# Interface mutations in a nanobody designed against a YgiT-type zinc finger protein

## The starting interface

The starting design is a 118-residue nanobody (VHH) that sits against a bacterial YgiT-type zinc finger domain-containing protein through its CDR2 and CDR3 loops. All structures and binding outcomes here are in silico predictions, not measurements.

Target sequence: MQCPNGCLFPMEERKEEKVFHRNGGEPVIVSGLIIYVCSNCGQESMPLSSARIVENILTERLKPSGKFTAELYEVSSGCKF

Starting nanobody sequence: QVQLVETGGGLVQPGGSLKLSCAASGSVSGLTSMGWYRQAPGKQRELVATMFLGIGVISEDSVKGRFTISRDNAKNTVYLQMNSLKPEDTAVYYCNARDLGGGDTQYWGQGTQVTVSS

This is the structural model for those sequences.
């Protein structure tokens, strides 16, 4: 697969972990997702098969493998005097 | 609600190029994807390319190094650059936007005709 930015290097197939958000902001972790990455500029491309998997996950057509817990850090607050 | 405005279709000779544009307006911040489908006479509508969650996706059958999808975030516009056009690319090209988080809502443009003929 060729880099969409026109780099002269073939894109590398990688298995990546991506975070996607459902309506309402709930995060969903997708591990082992196939993504193509340009080693020269970092541009990503997604094969149709990966896009279909994520589509099915976000529409809840696939059952999750499990759940995990993570710390949430909110960087902001209302100003009080 | 999202409105899609397509431009750039037309008649071109084999081997030529066209660039399609689709500008989105309305409630665009929730969109999961914006991209292009096509429908040739007597065939089902098929995905050509889409910008899915900020990552380009191109159908393997339609591309073979000829089509490129890109987005101008400031204009909420996606582009389909079509090079080395063949008569087989003749179709109505539809802009499509999806909001998967909103119950898989889809929005469609009116379509633009691309005709590749000598």
């Amino acid at each position: 697969m060729q880099c969409p930015n026109g780099c002269l290097f073939p894109m590398e197939e990688r298995k990546e972990e991506k975070v996607f958000h459902r309506n309402g902001g709930e995060p969903v972790i997708v591990s082992g997702l196939i993504i193509y990455v340009c080693s020269n500029c970092g541009q990503e491309s997604m094969p149709l098969s990966s896009a279909r998997i994520v589509e099915n996950i976000l529409t809840e057509r696939l059952k999750p493998s499990g759940k995990f817990t993570a710390e949430l850090y909110e960087v902001s607050s209302g100003c009080k005097f | 609600q999202v409105q899609l405005v397509e431009t750039g279709g037309g008649l071109v000779q084999p081997g030529g190029s066209l660039k399609l544009s689709c500008a989105a307006s309305g409630s665009v911040s929730g969109l999961t994807s914006m991209g292009w489908y096509r429908q040739a006479p007597g065939k089902q509508r098929e995905l050509v390319a889409t910008m899915f969650l900020g990552i380009g996706v191109i159908s393997e059958d339609s591309v073979k190094g000829r089509f490129t999808i890109s987005r101008d975030n400031a204009k909420n516009t996606v582009y389909l650059q079509m090079n080395s056009l063949k008569p087989e690319d003749t179709a109505v090209y539809y802009c499509n936007a999806r909001d998967l988080g909103g119950g898989d809502t889809q929005y469609w443009g009116q379509g633009t005709q691309v005709t590749v003929s000598s």

Numbering is sequential along each chain and follows no antibody scheme. In CDR2, F52 rests on target M46, A51, V54 and E55, L53 on target F20, and V57 on target M46, L48 and A51. Binder I55 lies along target E44, S45 and M46, where a strand runs into a loop, and G56 makes a main-chain hydrogen bond with target M46.

In CDR3, R98 and D104 form salt bridges with target E55 and R61, respectively. Binder L100 leans on the helical target residues E55 and T59, and the backbone of G101 hydrogen-bonds to target N23. Each step mutates the best binder so far, called the reference, and is compared with it.

## CDR2 along the target strand, and the CDR3 aspartates

In step 1, F52→L, G56→A and G102→A together yield a binder predicted to be tighter than the starting design. The smaller L52 keeps target M46, A51 and V54 but no longer reaches E55. Binder A56 adds packing against target P4 and S45, and its main chain now pairs with both E44 and M46. Nearby, the backbone of binder G54 bonds to target Q43 and I55 reaches target I35, while A102 in CDR3 only grazes target N23, as the glycine does.

Alanine is less flexible than glycine and may steady the strand pairing, although no single mutation can be credited. All three are carried forward.

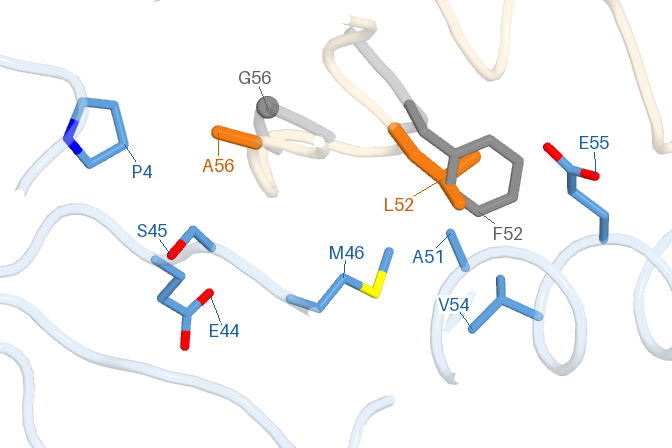
F52→L and G56→A near target P4, E44, M46 and V54, with old side chains in gray, new ones in orange and target residues in blue. Throughout, dashed lines are the polar contacts of just the one model drawn; the text counts only contacts that most of the models share.

In step 2, predicted binding with D99→H worsens. In the reference this CDR3 aspartate hydrogen-bonds to target N23, whereas histidine makes only glancing contact. Binder G54 and I55 also lose target Q43 and I35, so the cost may combine a lost polar contact with a shift in CDR2. D99 stays.

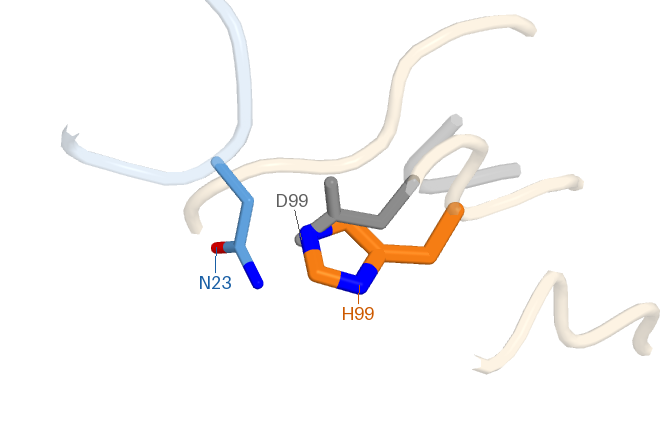
D99→H beside target N23.

For step 3, our model suggests that I58→E has little effect on recognition of the target. This CDR2 isoleucine has no lasting partner, while the glutamate touches target M1 and makes a main-chain bond with M46. Binder T32 and T68 gain contacts with target L58 and P4, but G54, I55 and A56 lose theirs with target Q43, I35 and P4. Gains and losses plausibly cancel, and the reference is unchanged.

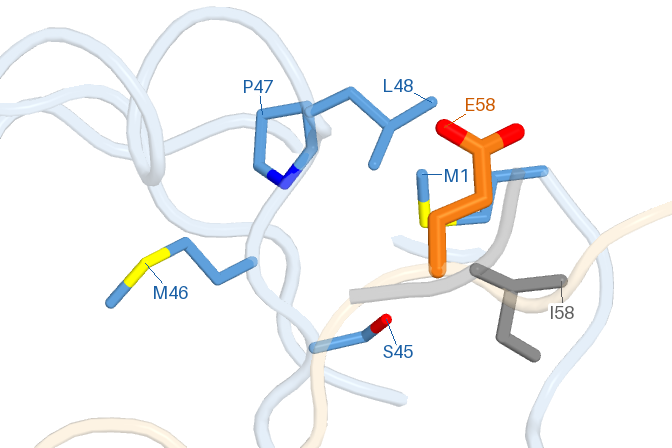
I58→E with target M1 and the stretch from S45 to L48.

In step 4, I55→L and D104→G yield a binder predicted to be far looser. In the reference, I55 fits against target I35, E44, S45 and M46, and D104 touches target T59 while pairing with R61. The mutant cannot be placed reliably on the target, so its contacts are unknown. Leucine branches differently from isoleucine and glycine has no charge, and either change could contribute. Neither is kept.

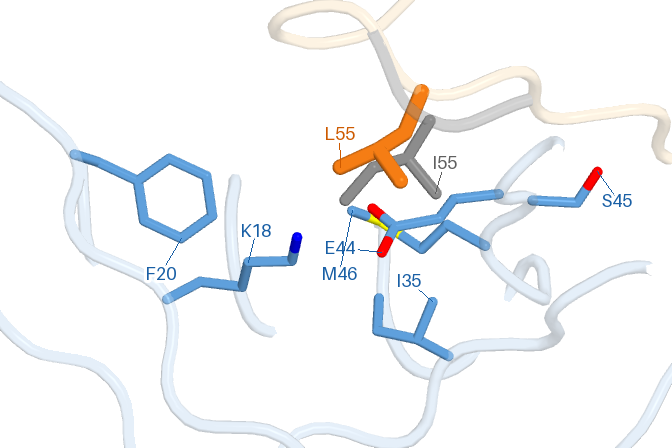
I55→L with target K18, F20, I35 and E44 to M46.

In step 5, modelled binding with D104→L worsens sharply. Again no dependable binding geometry emerges. Leucine is close to aspartate in shape but cannot form the salt bridge with target R61, which suggests that the charge matters and that its loss could suffice to explain step 4. The reference keeps D104.

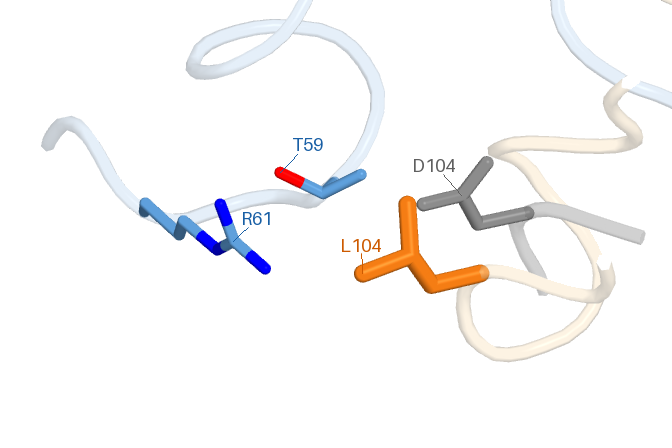
D104→L with target T59 and R61.

## The target segment from F20 to N23

For step 6, the model suggests that G101→D leaves recognition about the same. The CDR3 glycine only brushes target N23. Aspartate lies against target R22 and N23, forming a salt bridge with the first and a hydrogen bond to the backbone of the second. The cost of stripping water from these charges may offset the new bonds, and the mutation is not adopted.

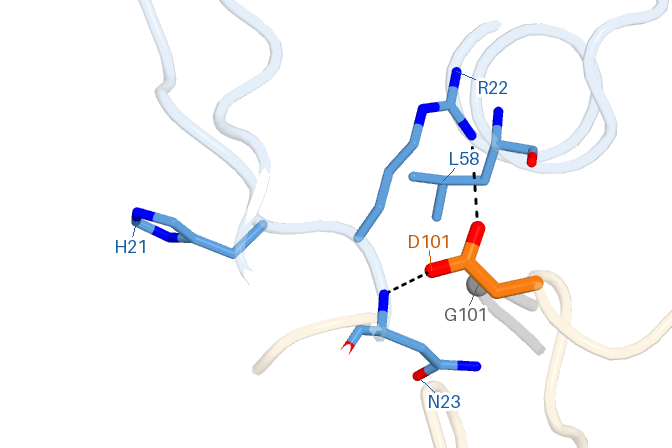
G101→D with target H21, R22, N23 and L58.

In step 7, L53→Q yields a binder expected to be tighter. Glutamine preserves the contact that leucine makes with target F20, and it also reaches target H21 and hydrogen-bonds to its backbone. Neighboring binder L52 trades target A51 for F20. Glutamine probably suits this site because its methylene groups can cover the aromatic ring while its amide meets the main chain. Q53 enters the reference.

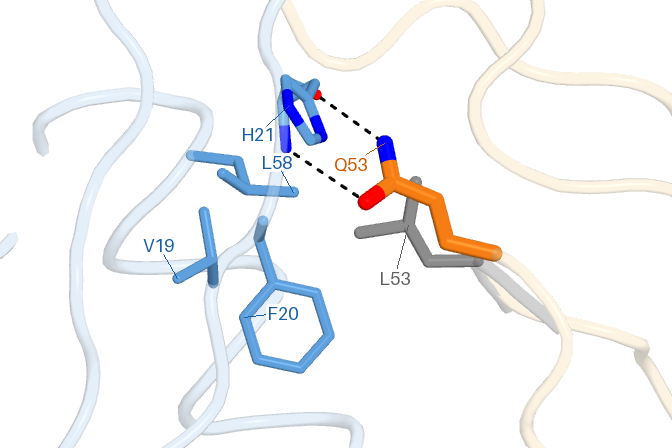
L53→Q with target V19, F20, H21 and L58.

## The helical face around target E55

In step 8, predicted binding with V57→Y and G101→S improves. Tyrosine retains the valine's contacts with target M46, L48 and A51 and adds a hydrogen bond to target E55. Binder S101, like the glycine, only skims the target, and packing is lost between A56 and target S45 and between D99 and target N23. A ring tipped with a hydroxyl suits a nonpolar patch bordered by an acid, making Y57 the likelier contributor, though its effect is not isolated. Both mutations are carried forward.

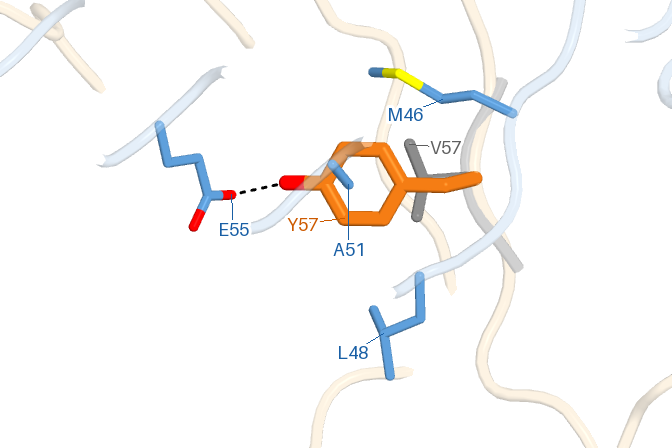
V57→Y with target M46, L48, A51 and E55.

For step 9, our model suggests that Q53→L, Y57→V and D104→P together greatly hinder recognition. The two reversions remove the hydrogen bonds to target H21 and E55, and proline gives up target T59 and R61. Binder L52 regains target A51 but leaves F20 and M46, and G54 loses target Q43. With so many contacts going at once, the loss cannot be apportioned. The reference stands.

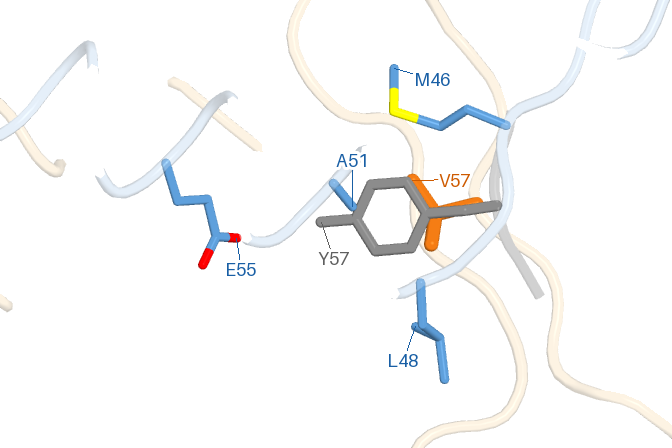
Y57→V with target M46, L48, A51 and E55.

In step 10, R98→D yields a much looser binder in the prediction. The CDR3 arginine's salt bridge with target E55 disappears, and aspartate finds no stable partner. Binder Y57 also loses its bond to E55 and its packing on target M46 and A51, touching P47 instead. Placing an acid near the target glutamate probably adds repulsion and unsettles the surrounding patch. R98 is retained.

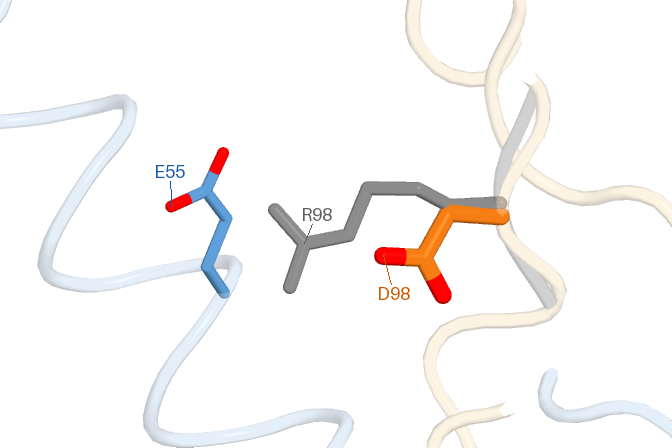
R98→D opposite target E55.

## CDR2 near target P4, and the adjoining loops

In step 11, computed binding with A56→P worsens greatly. Alanine touches target P4 and pairs with the main chain of E44 and M46. Proline rests on target S45 and keeps only the M46 bond, consistent with its lack of a backbone NH. Binder L52, G54 and I55 lose target F20, Q43 and E44, respectively, suggesting that the disturbance spreads along CDR2. A56 stays.

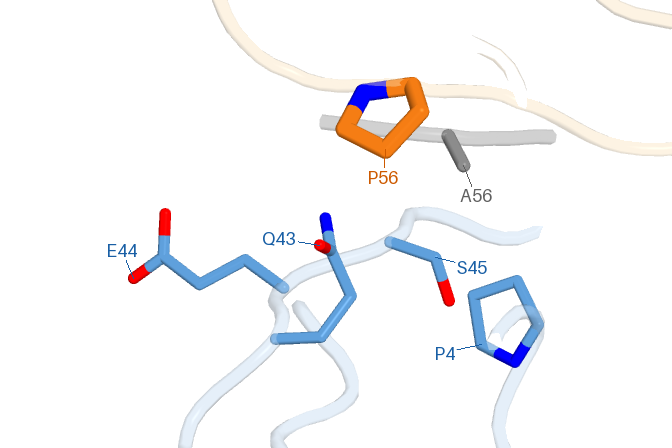
A56→P with target P4, Q43, E44 and S45.

For step 12, the model suggests that T32→D and I58→F enhance recognition. In CDR1, threonine lightly touches target H21 and L58, and aspartate only grazes H21. At binder position 58, phenylalanine settles against target P4 where isoleucine has no persistent contact, while I55 lets go of target I35. Aromatic rings often stack well on proline, which may explain the gain, but a contribution from D32 cannot be excluded. Both join the reference.

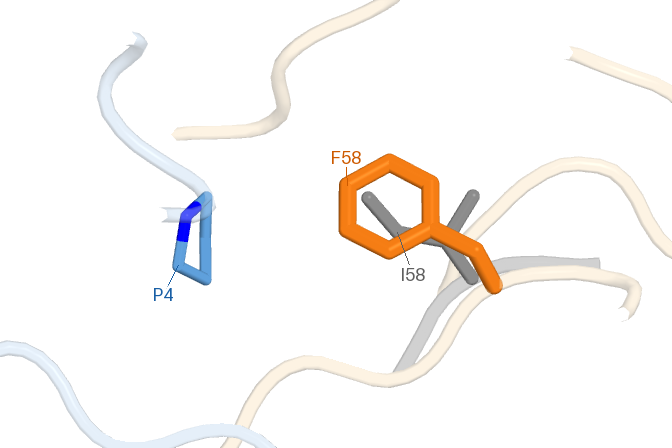
I58→F beside target P4.

In step 13, A56→Q, Y57→M and L100→M yield a binder predicted to be far looser. Q56 exchanges the main-chain bond with target E44 for a bond to S45. M57 covers the same nonpolar patch as tyrosine but lacks the bond to target E55, and M100 matches the leucine's contacts with target E55, L58 and T59. Binder G54, I55 and T68 lose target Q43, E44 and N5. The contacts implicate the CDR2 mutations without separating them, and none of the three is kept.

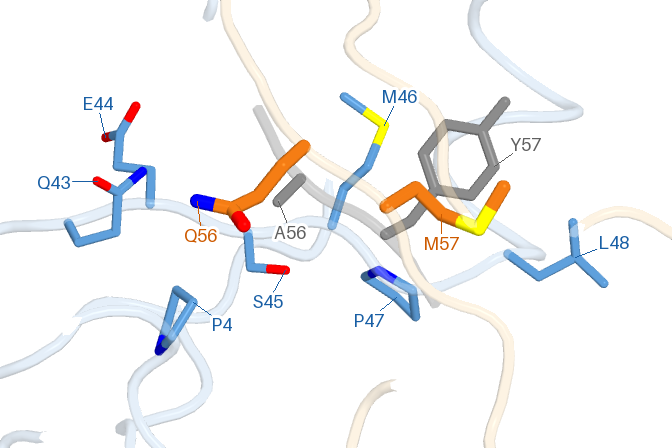
A56→Q and Y57→M with target P4 and the stretch from Q43 to L48.

In step 14, predicted binding with A56→P, F58→E and D104→P worsens. P56 again lacks the bond to target E44, with the same neighboring losses as in step 11. E58 leaves target P4 and hardly reaches L48, and P104 keeps target T59 without the salt bridge to R61. The drop is smaller than for A56→P alone on the earlier reference, which the contacts do not explain. The reference is unchanged.

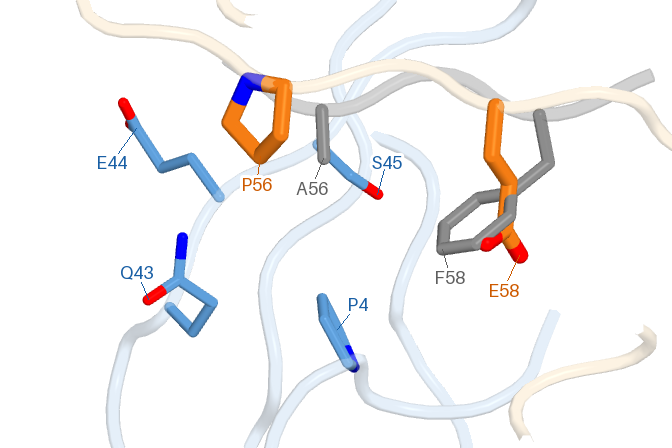
A56→P and F58→E with target P4, Q43, E44 and S45.

For step 15, our model suggests that Y57→L and D99→S strongly hinder recognition. Leucine keeps target L48 and A51 but loses M46 and the hydrogen bond to E55, while serine gives up only a faint contact with target N23. Binder L52 loses target F20, although I55, A56 and S101 gain packing on target I35, S45 and R22. Removal of the tyrosine seems the more probable cause, and both mutations are discarded.

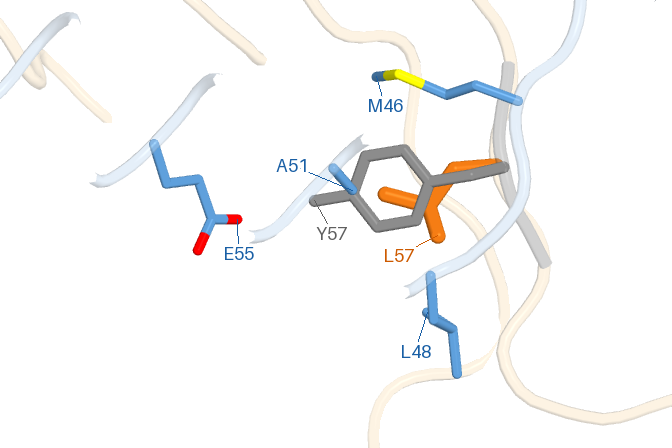
Y57→L with target M46, L48, A51 and E55.

In step 16, D99→R yields a binder predicted to be roughly equivalent to the reference. Aspartate by now has only marginal contact with target N23, and arginine finds no lasting partner. The hydrogen bond at stake in step 2 is already absent, which may be why even a charge reversal is tolerated. The reference keeps D99.

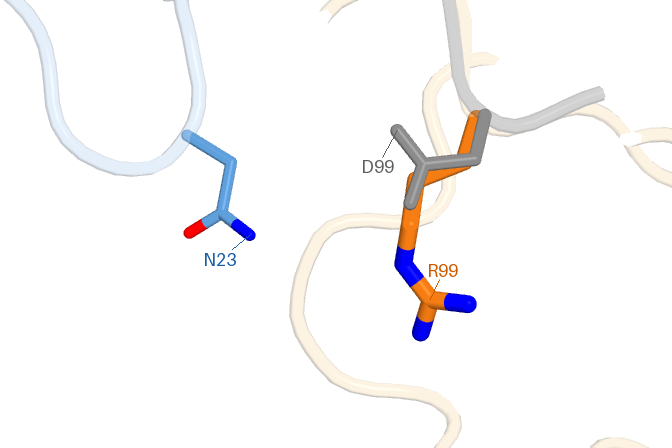
D99→R with target N23.

## The interface as a whole

The best design is the one from step 12, carrying T32→D, F52→L, L53→Q, G56→A, V57→Y, I58→F, G101→S and G102→A. It is predicted to bind far better than the starting design, and its interface is modelled with confidence.

Final nanobody sequence: QVQLVETGGGLVQPGGSLKLSCAASGSVSGLDSMGWYRQAPGKQRELVATMLQGIAYFSEDSVKGRFTISRDNAKNTVYLQMNSLKPEDTAVYYCNARDLSAGDTQYWGQGTQVTVSS

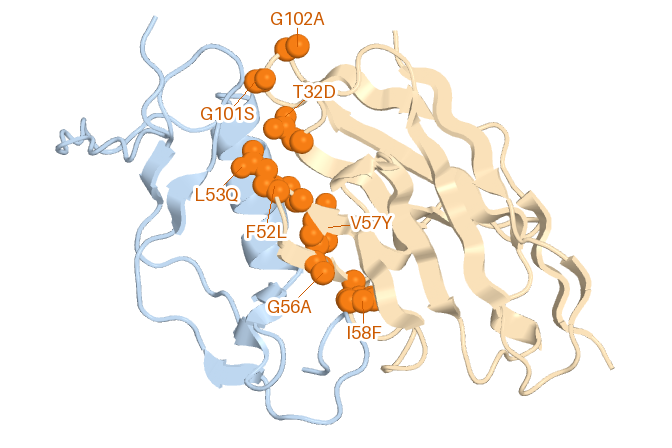
The final complex, with the target in pale blue, the binder in pale orange and side chains that differ from the start as orange spheres.

The predictions favor a binder whose CDR2 pairs with the target main chain at E44 and M46. Alanine at binder position 56 supports this pairing, with I55 packed among target K18, F20 and E44 to M46, and L52 against target F20, M46 and V54. On either side they favor residues that both pack and hydrogen-bond: Q53 for target F20 and H21, and Y57 for the nonpolar patch and target E55. An aromatic F58 meets target P4, as do framework residues T68 and I69. Of the adopted mutations, only L53→Q shows its predicted benefit in isolation.

In CDR3, the predictions favor a positive charge at 98 facing target E55 and a negative charge at 104 facing target R61, with nonpolar L100 lying on the target helix. Binder S101 and, from CDR1, G30 hydrogen-bond to target N23, but an added salt bridge to the adjacent R22 brings no clear gain, and position 99 appears to matter mainly when it bonds to N23. The changes to avoid, on these predictions, are removing or reversing the charges at 98 and 104, placing proline at 56, and probably replacing Y57 with a purely nonpolar side chain.